The target is a response regulator receiver protein from Spongiibacteraceae: MTETRSPSFWIVDDSKADRIIFKETLSRLGTQLRLREIDDGEILLNELDHKKNGELPDVIFLDISMRRMNGKSALQFIREDKRYDHIYIVMQTVSYRERSECIALGADAFISKSTNFNSYLKKLAAVISDWREGA

The starting binder is a 121-residue nanobody (VHH): EVQLVESGGGLVQAGGSLRLSCAASGFAVSTAVNDWYRQAPGKQRVVVASITGSGPTIYSNSVKGRFTISRDNAKNTVYLQMNSLKPEDTAVYYCAALLWIRRLGQFIEYWGQGTQVTVSS

Folding the sequences together gives this model.
Amino acid sequence: MTETRSPSFWIVDDSKADRIIFKETLSRLGTQLRLREIDDGEILLNELDHKKNGELPDVIFLDISMRRMNGKSALQFIREDKRYDHIYIVMQTVSYRERSECIALGADAFISKSTNFNSYLKKLAAVISDWREGA
Amino acid sequence: EVQLVESGGGLVQAGGSLRLSCAASGFAVSTAVNDWYRQAPGKQRVVVASITGSGPTIYSNSVKGRFTISRDNAKNTVYLQMNSLKPEDTAVYYCAALLWIRRLGQFIEYWGQGTQVTVSS
């Protein structure tokens, strides 16, 4: 009987600008949450490995195009480990082409990044609602 | 079968008020991003208000302070309260809902049929 009053989200993206846009978007959505920023796929995997079950995130937003370890590789490592099966994973990229592959690799959702702030905000809100419905 | 049915449109004098309703079936309005769009004669369809599943609202600059979007989850209905109406608000108003459909791995947007609002000077 453990209840989390605030969801725990991790944003994994080596672009500081994109992490800023993500944070501003979450601020507009008004949800009380705990946010952790990570800028490297290897750091992501290391932090997951060192967390106790109650410290794992509820949702990971994972960018595909990262310089040291791309997000699809990180996704594969995460989905091969049963400890993380409960984590809702949202893949993010500038290209819609990778959607089918990401879903096949075990992502729960996919958002193509957009230059239109309202479009991005709406997609993020819809994905968060899907996570809450399933939680 | 997802359906969105608008009602509440009509003719109103400038300065007046109308309340539009969008009754939804086939999904819970609380799980979607719900929008009101409008299309004035000869113009493209534009969003005027949105309400997210978590509650935050977004308004276009032309309607801020005059229009209010809201949601009644028990009735599965989204509303648009339109106050201080102007002739330039004359348009067909459409409700829409955006959902992430996990089974299909894609976003789907559903639309209503539209309701006419005419504001006379």
């Amino acid at each position: 009987m453990t209840e989390t009053r605030s969801p725990s989200f991790w944003i994994v993206d080596d672009s500081k600008a994109d992490r800023i846009i993500f944070k501003e978007t979450l601020s507009r959505l008004g949800t009380q949450l705990r946010l952790r920023e990570i800028d490297d796929g290897e750091i992501l995997l290391n932090e997951l490995d060192h967390k106790k079950n109650g410290e794992l995130p509820d949702v990971i937003f994972l960018d595909i195009s990262m310089r040291r370890m791309n997000g699809k590789s990180a996704l594969q490592f995460i989905r091969e480990d049963k400890r993380y099966d409960h984590i809702y994973i949202v893949m993010q990229t500038v290209s819609y082409r990778e959607r089918s592959e990401c879903i096949a690799l075990g992502a729960d959702a996919f958002i193509s990044k957009s230059t239109n702030f309202n479009s991005y905000l709406k997609k993020l809100a819809a994905v968060i609602s899907d996570w809450r419905e399933g939680a | 079968e997802v359906q969105l049915v608008e009602s509440g449109g009509g003719l109103v004098q400038a300065g007046g008020s109308l309340r539009l309703s969008c009754a939804a079936s086939g999904f819970a309005v609380s799980t979607a991003v719900n929008d009101w769009y409008r299309q004035a004669p000869g113009k493209q369809r534009v969003v005027v208000a949105s309400i997210t599943g978590s509650g935050p609202t977004i308004y276009s600059n032309s309607v801020k302070g005059r229009f209010t979007i809201s949601r009644d989850n028990a009735k599965n209905t989204v509303y648009l309260q339109m106050n201080s109406l102007k002739p330039e608000d004359t348009a067909v108003y459409y409700c829409a809902a955006l959902l992430w459909i996990r089974r299909l791995g894609q976003f789907i947007e559903y639309w209503g049929q539209g309701t006419q609002v005419t504001v006379s000077s």

Numbering runs sequentially along each chain and follows no antibody scheme. The site is mostly helical, centred on target residues N118 to E133, with L29 on one side and R99, I103, loop residue D108 and strand residues A109 and F110 on the other. All three CDRs of the binder take part, and its D35, S50, V33 and L98 gather around target K122. Every structure and effect described here is a computed prediction, with no experiment behind it. Each round mutates the reference, meaning the best design so far, and is compared with it.

Round 1 makes T52V in CDR2, and the predicted effect is strongly positive, so this becomes the reference. The threonine rests against target L29 and A125, while the valine only brushes L29, L121, K122 and A125, and binder S54 loses its hydrogen bond to the L29 backbone. Those contacts hardly explain the gain. Plausibly, exchanging a hydroxyl for a methyl suits a largely nonpolar patch without adding bulk.

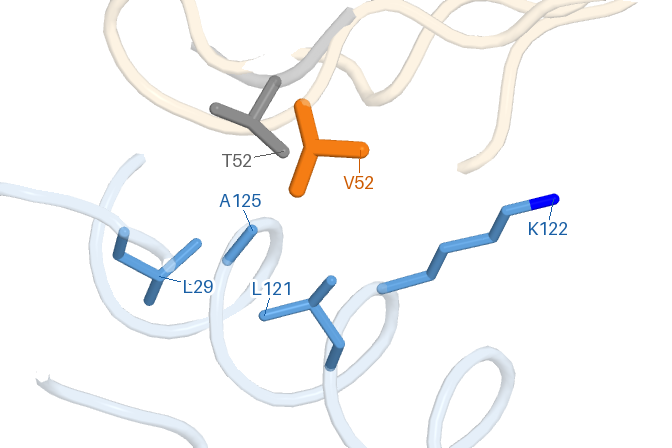
T52V, with the old side chain in gray, the new one in orange and target L29, L121, K122 and A125 in blue. In every panel, a dashed line is a polar contact in that particular model; only those that persist from model to model count as bonds in the text.

Round 2 pairs R102H with F107M in CDR3 and is computed to be very unfavorable. In the reference, R102 forms a salt bridge with target D130, and F107 lies against target K123, A126 and V127. The variant cannot be placed reliably. A shorter, mostly neutral histidine would probably lose the bridge, and methionine lacks the flat ring, but either could be responsible.

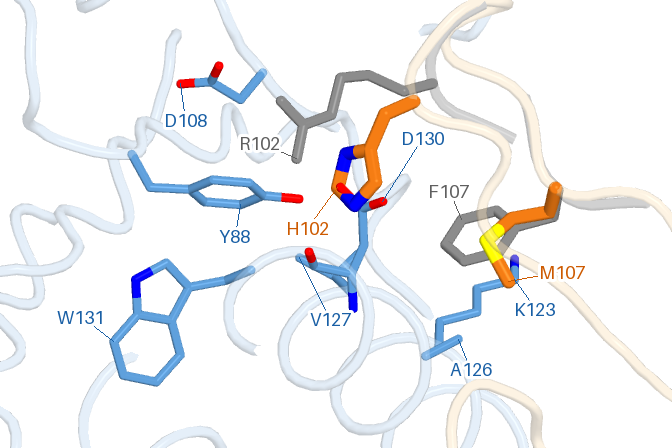
R102H and F107M laid onto the reference pose, near target K123, A126, V127 and D130.

Round 3 tries V33L in CDR1 with L98I in CDR3, a pair predicted to be highly deleterious. Both original residues touch target K122, and V33 also meets A126. No dependable pose emerges for the variant. Since both mutations keep the side chain hydrophobic, shape seems to matter at one or both positions.

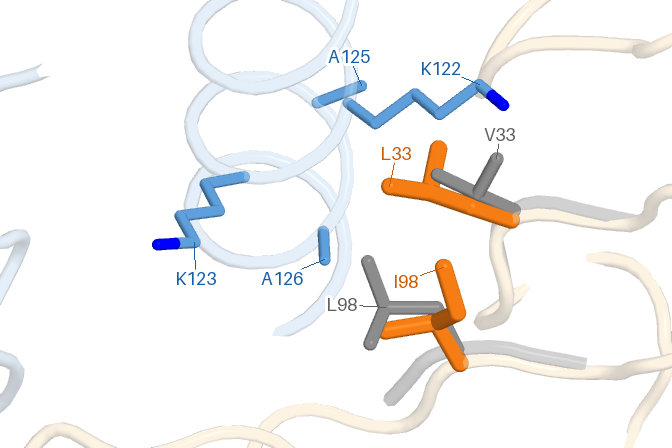
V33L and L98I laid onto the reference pose, beside target K122, K123, A125 and A126.

In round 4, the predicted effect of G105L in CDR3 is negative. The glycine backbone hydrogen-bonds to target R99. Leucine gives up that bond for contact with target I103, while binder W100 picks up target A126. The added nonpolar contact apparently fails to repay the loss, and glycine may allow a loop shape that leucine resists.

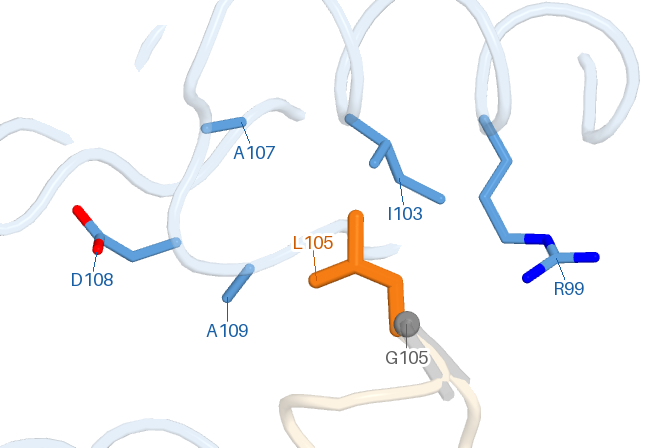
G105L with target R99, I103, D108 and A109.

Round 5 combines S50Q and V52W in CDR2, with a strongly negative predicted effect. S50 hydrogen-bonds to target K122, and V52 sits lightly against the patch next to it. The variant's placement is uncertain, so its contacts are unknown. Both replacements are larger, which suggests crowding against the target's helices.

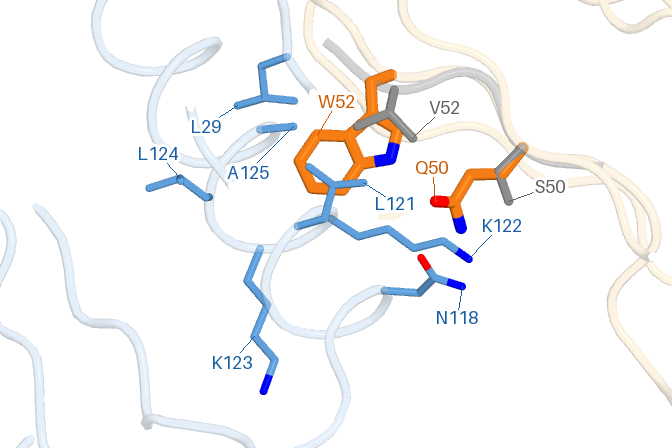
S50Q and V52W laid onto the reference pose, near target L29, N118, L121, K122 and A125.

Round 6, W100I with G105Q in CDR3, is computed to be very unfavorable. W100 hydrogen-bonds to the backbone of target D108 and spreads its ring across A109, F110, V127 and D130, while G105 holds target R99. Isoleucine offers neither a ring nor a side-chain donor, and glutamine may restrict the loop. With no trustworthy pose for the variant, both explanations remain inferences.

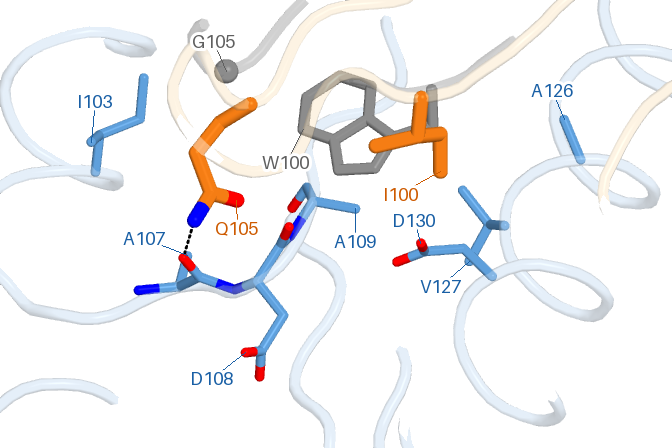
W100I and G105Q with target I103, D108, A109, V127 and D130.

Round 7 brings V52F together with W100T and is predicted to be severely deleterious. The model finds no convincing arrangement for this complex. Phenylalanine may be too large for the space by target L29 and A125, and threonine is probably too short to span target D108 to V127 as tryptophan does.

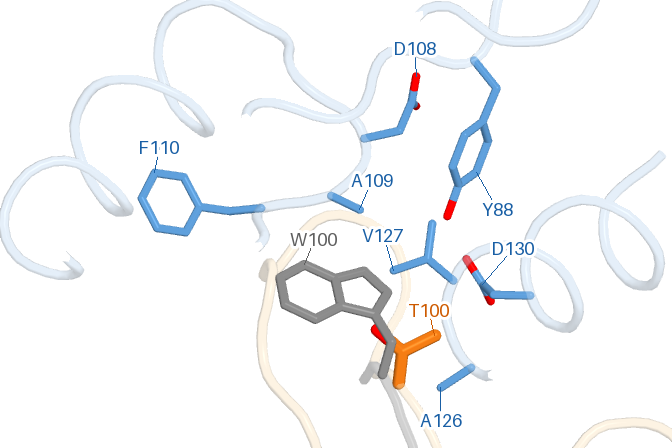
W100T with target D108, A109, F110, V127 and D130.

Round 8 makes W100L alone, and the predicted effect is strongly negative. Leucine still touches target A109, V127 and D130, but loses F110 and the hydrogen bond to D108. The bond from binder G105 to target R99 also disappears. Hydrophobicity alone therefore seems insufficient here, and the ring with its donor may help position the rest of CDR3.

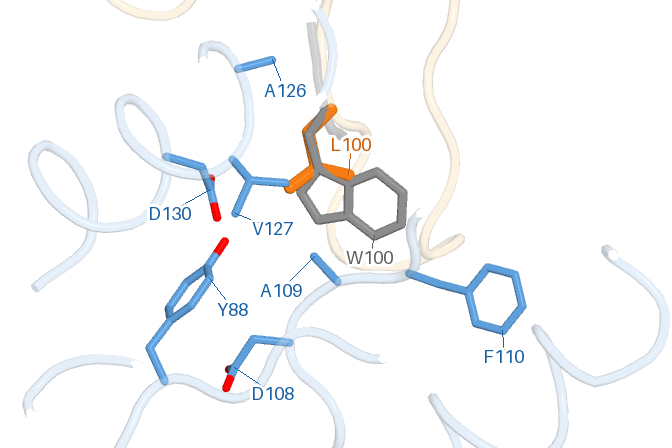
W100L with target D108, A109, F110, V127 and D130.

Round 9 pairs V33E with F107W, which is computed to be highly unfavorable. V33 normally contacts target K122 and A126, and F107 covers K123, A126 and V127. The variant has no reliable pose. Glutamate might look like a partner for K122, but binder D35 already fills that role in the starting design, and burying another charge could be costly. Tryptophan may also overfill the phenylalanine's place.

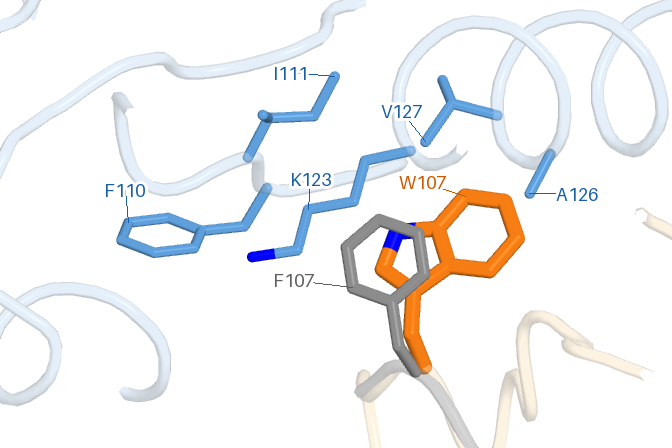
F107W laid onto the reference pose, beside target F110, I111, K123, A126 and V127.

In round 10, W100Y with F107L is predicted to be deleterious. Tyrosine keeps the hydrogen bond to target D108 and the contacts with A109, V127 and D130, though not F110. Leucine retains only target K123, letting go of A126 and V127, and binder G105 loses its bond to target R99. Thinner coverage of the nonpolar surface is a likely cause, but this round cannot separate the mutations.

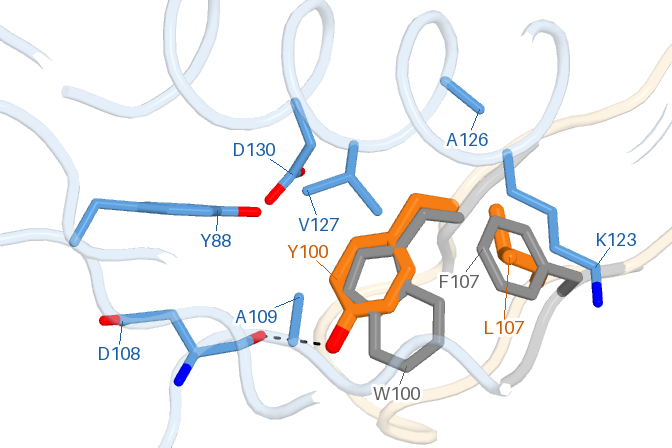
W100Y and F107L with target D108, A109, K123, A126, V127 and D130.

Round 11 makes T31I in CDR1 and G53A in CDR2. The pair is computed to be favorable, and both enter the reference. I31 keeps the threonine's contact with target E133 and adds a hydrogen bond from its own backbone to S129, while residue 53 shifts its glancing contact from target A125 to S129. Binder S54 regains its bond to target L29, and binder L104 loses a backbone bond to target R99. The loops may be seating better, though neither mutation can claim the credit alone.

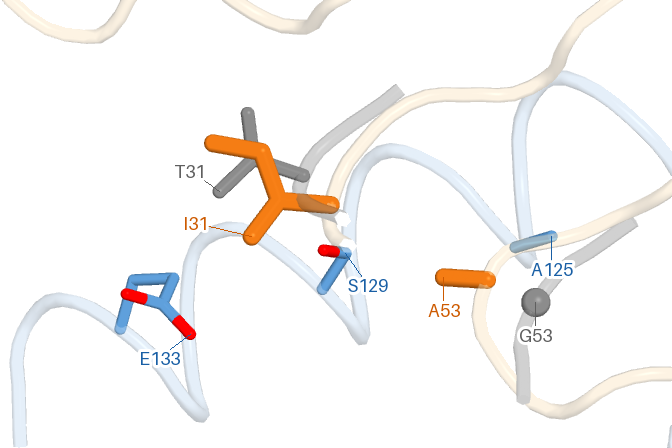
T31I and G53A with target A125, S129 and E133.

Round 12 tests W100Y by itself. It is predicted to be about neutral, and the reference keeps tryptophan. Tyrosine preserves the bond to target D108 and trades I103 and F110 for A126. Binder R102 gains contact with target Y88, and binder L104 recovers its bond to target R99. An aromatic ring bearing a donor seems to be enough, which points toward F107L as the liability in round 10, although the background differs.

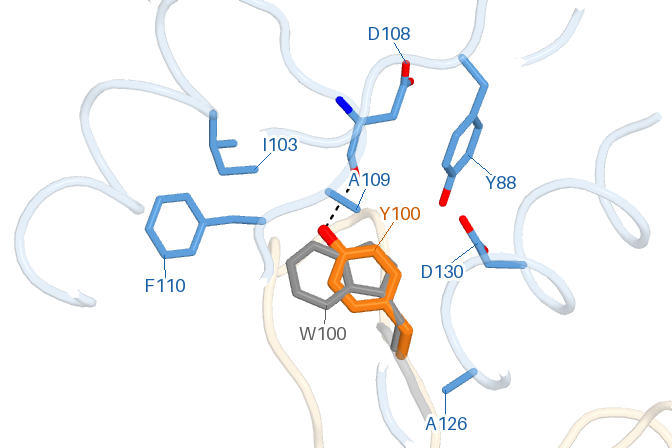
W100Y with target Y88, I103, D108, A109, F110 and A126.

Round 13 combines S54Y and W100Q, and the predicted effect is strongly negative. Y54 abandons the bond to target L29, lying instead against S129 and R132 and hydrogen-bonding to E133. Q100 still bonds to target D108 but otherwise contacts only A126 and V127. Binder R102 gains target Y88 and D108, while G105 loses its hold on R99. A donor without a ring may be insufficient at position 100, though S54Y could share the blame.

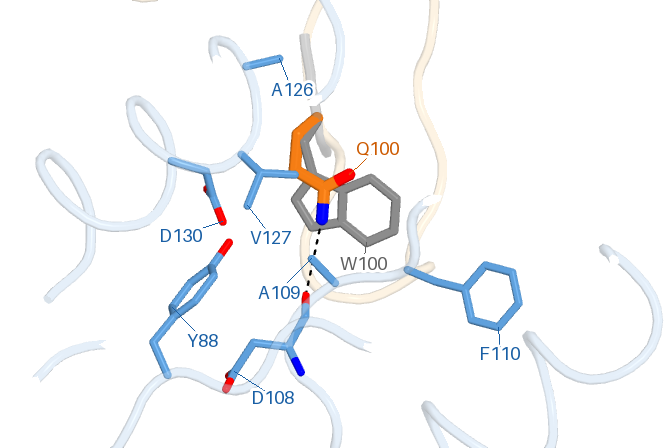
W100Q with target D108, A109, F110, A126 and V127.

Round 14 is the reversion V52T, computed to be very unfavorable. In this reference, valine sits against target L29 and A125, and with threonine the binder can no longer be placed with confidence. The two side chains are nearly the same size, so this supports the reading from round 1 that the patch disfavors a hydroxyl.

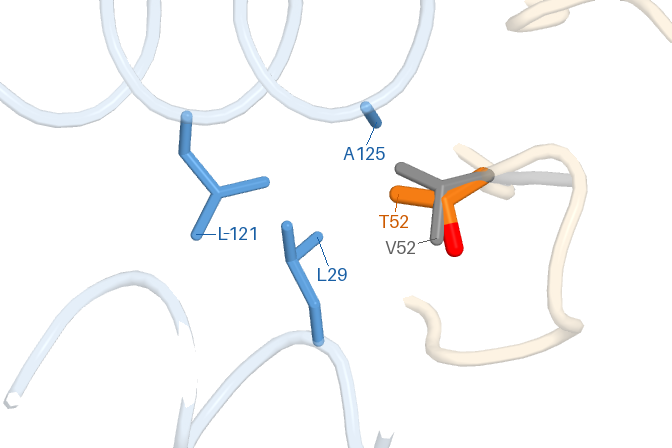
V52T laid onto the reference pose, near target L29, L121 and A125.

In round 15, Q106W in CDR3 is predicted to be strongly deleterious. Glutamine leans on target R99, and tryptophan keeps that contact while adding Y96. The contacts do not explain the result, a reminder that touching more of the target need not improve a design.

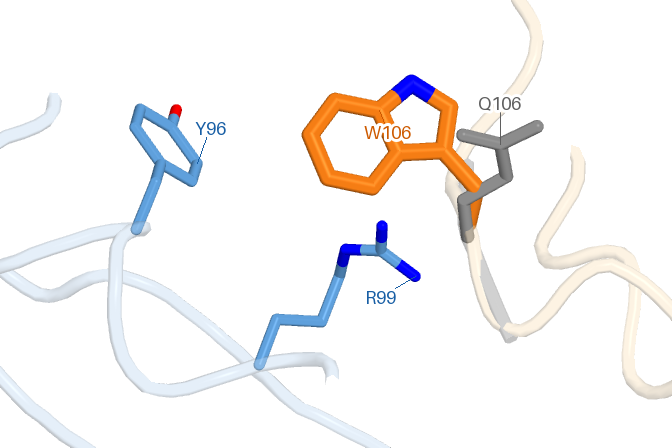
Q106W with target Y96 and R99.

Round 16 makes V33Y, with a large negative predicted effect. Valine fits against target K122 and A126, whereas the tyrosine variant yields no well-defined complex. This position faces the helix closely, and a large ring probably cannot fit without disturbing its neighbours.

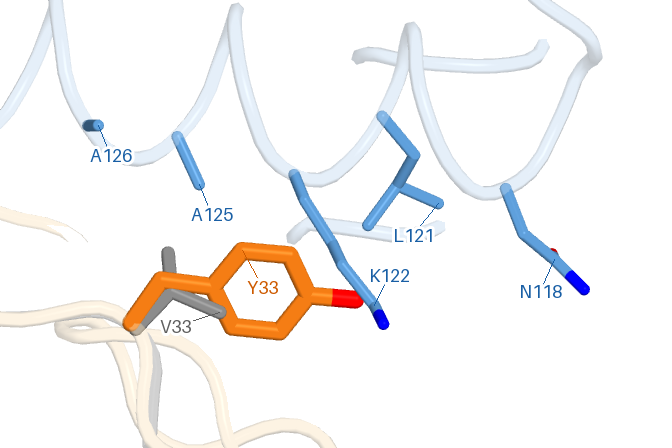
V33Y laid onto the reference pose, beside target L121, K122, A125 and A126.

Round 17 pairs A53G with L99K in CDR3 and is predicted to be beneficial, so both are carried forward. L99 only grazes target A126, while lysine forms a salt bridge with E133. The restored glycine moves its light contact from target S129 back to A125. Binder I31 gains target S129 and R132, and V33 gains A125. In exchange, V52 loses A125, R102 loses its bond to the D130 backbone, and Q106 leaves R99. The new charge pair is an appealing explanation, but it is not isolated from A53G.

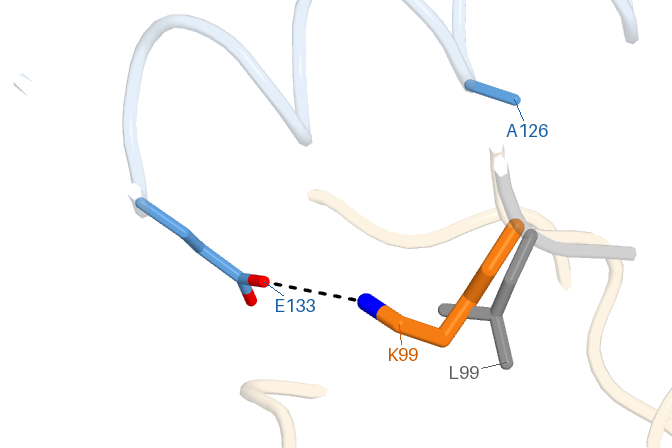
L99K with target A126 and E133.

Round 18 combines V33Y and W100L and is computed to be highly unfavorable. Y33 keeps target K122 and A125 but exchanges A126 for L121, and L100 loses target I103, F110 and the D108 bond. Binder V52 shifts from target K122 to L29, L98 gains K123 and Q106 regains R99, but S50 and S54 both lose their hydrogen bonds to the target. This suggests a displaced CDR2, and each mutation has already fared poorly alone.

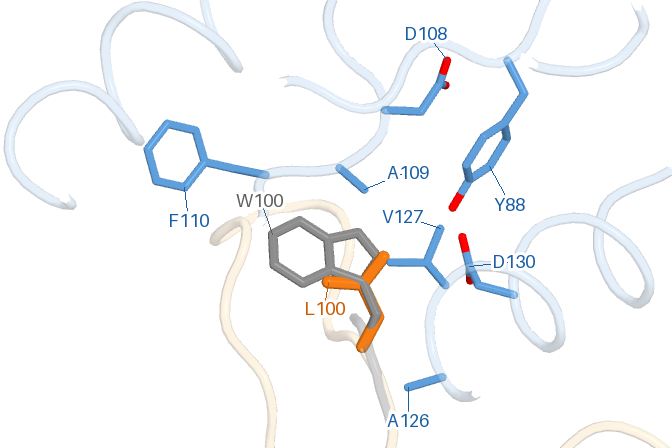
W100L with target D108, A109, F110, V127 and D130.

The best design overall is the one from round 17, which differs from the start by T31I, T52V and L99K. It is computed to be far more favorable than the start, and its interface is modelled with confidence.

Its sequence is: EVQLVESGGGLVQAGGSLRLSCAASGFAVSIAVNDWYRQAPGKQRVVVASIVGSGPTIYSNSVKGRFTISRDNAKNTVYLQMNSLKPEDTAVYYCAALKWIRRLGQFIEYWGQGTQVTVSS

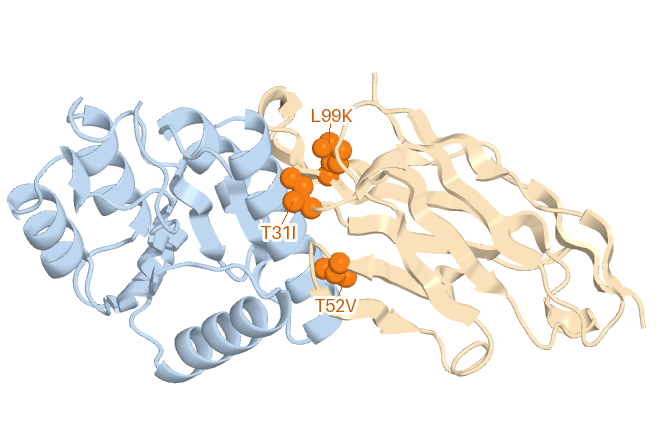
The whole final complex, with the target in pale blue, the binder in pale orange and the side chains that differ from the start as orange spheres.

Against this target, the predictions favor compact nonpolar side chains facing the helix around K122 and A125, especially valine at binder positions 33 and 52, with L98 alongside and D35 and S50 as polar partners for K122. Position 100 wants an aromatic ring that can hydrogen-bond to the target's D108 backbone, either tryptophan or tyrosine. Glycine is preferred at 105 for its backbone bond to target R99.

With less certainty, because the evidence comes from paired mutations, they also favor binder F107 over target A126 and V127, I31 beside S129, S54 bonding to L29, and positive charges at 99 and 102 to meet E133 and D130. They argue against threonine at 52, bulky residues at 33 and probably 52, nonaromatic residues at 100, leucine at 105 and tryptophan at 106.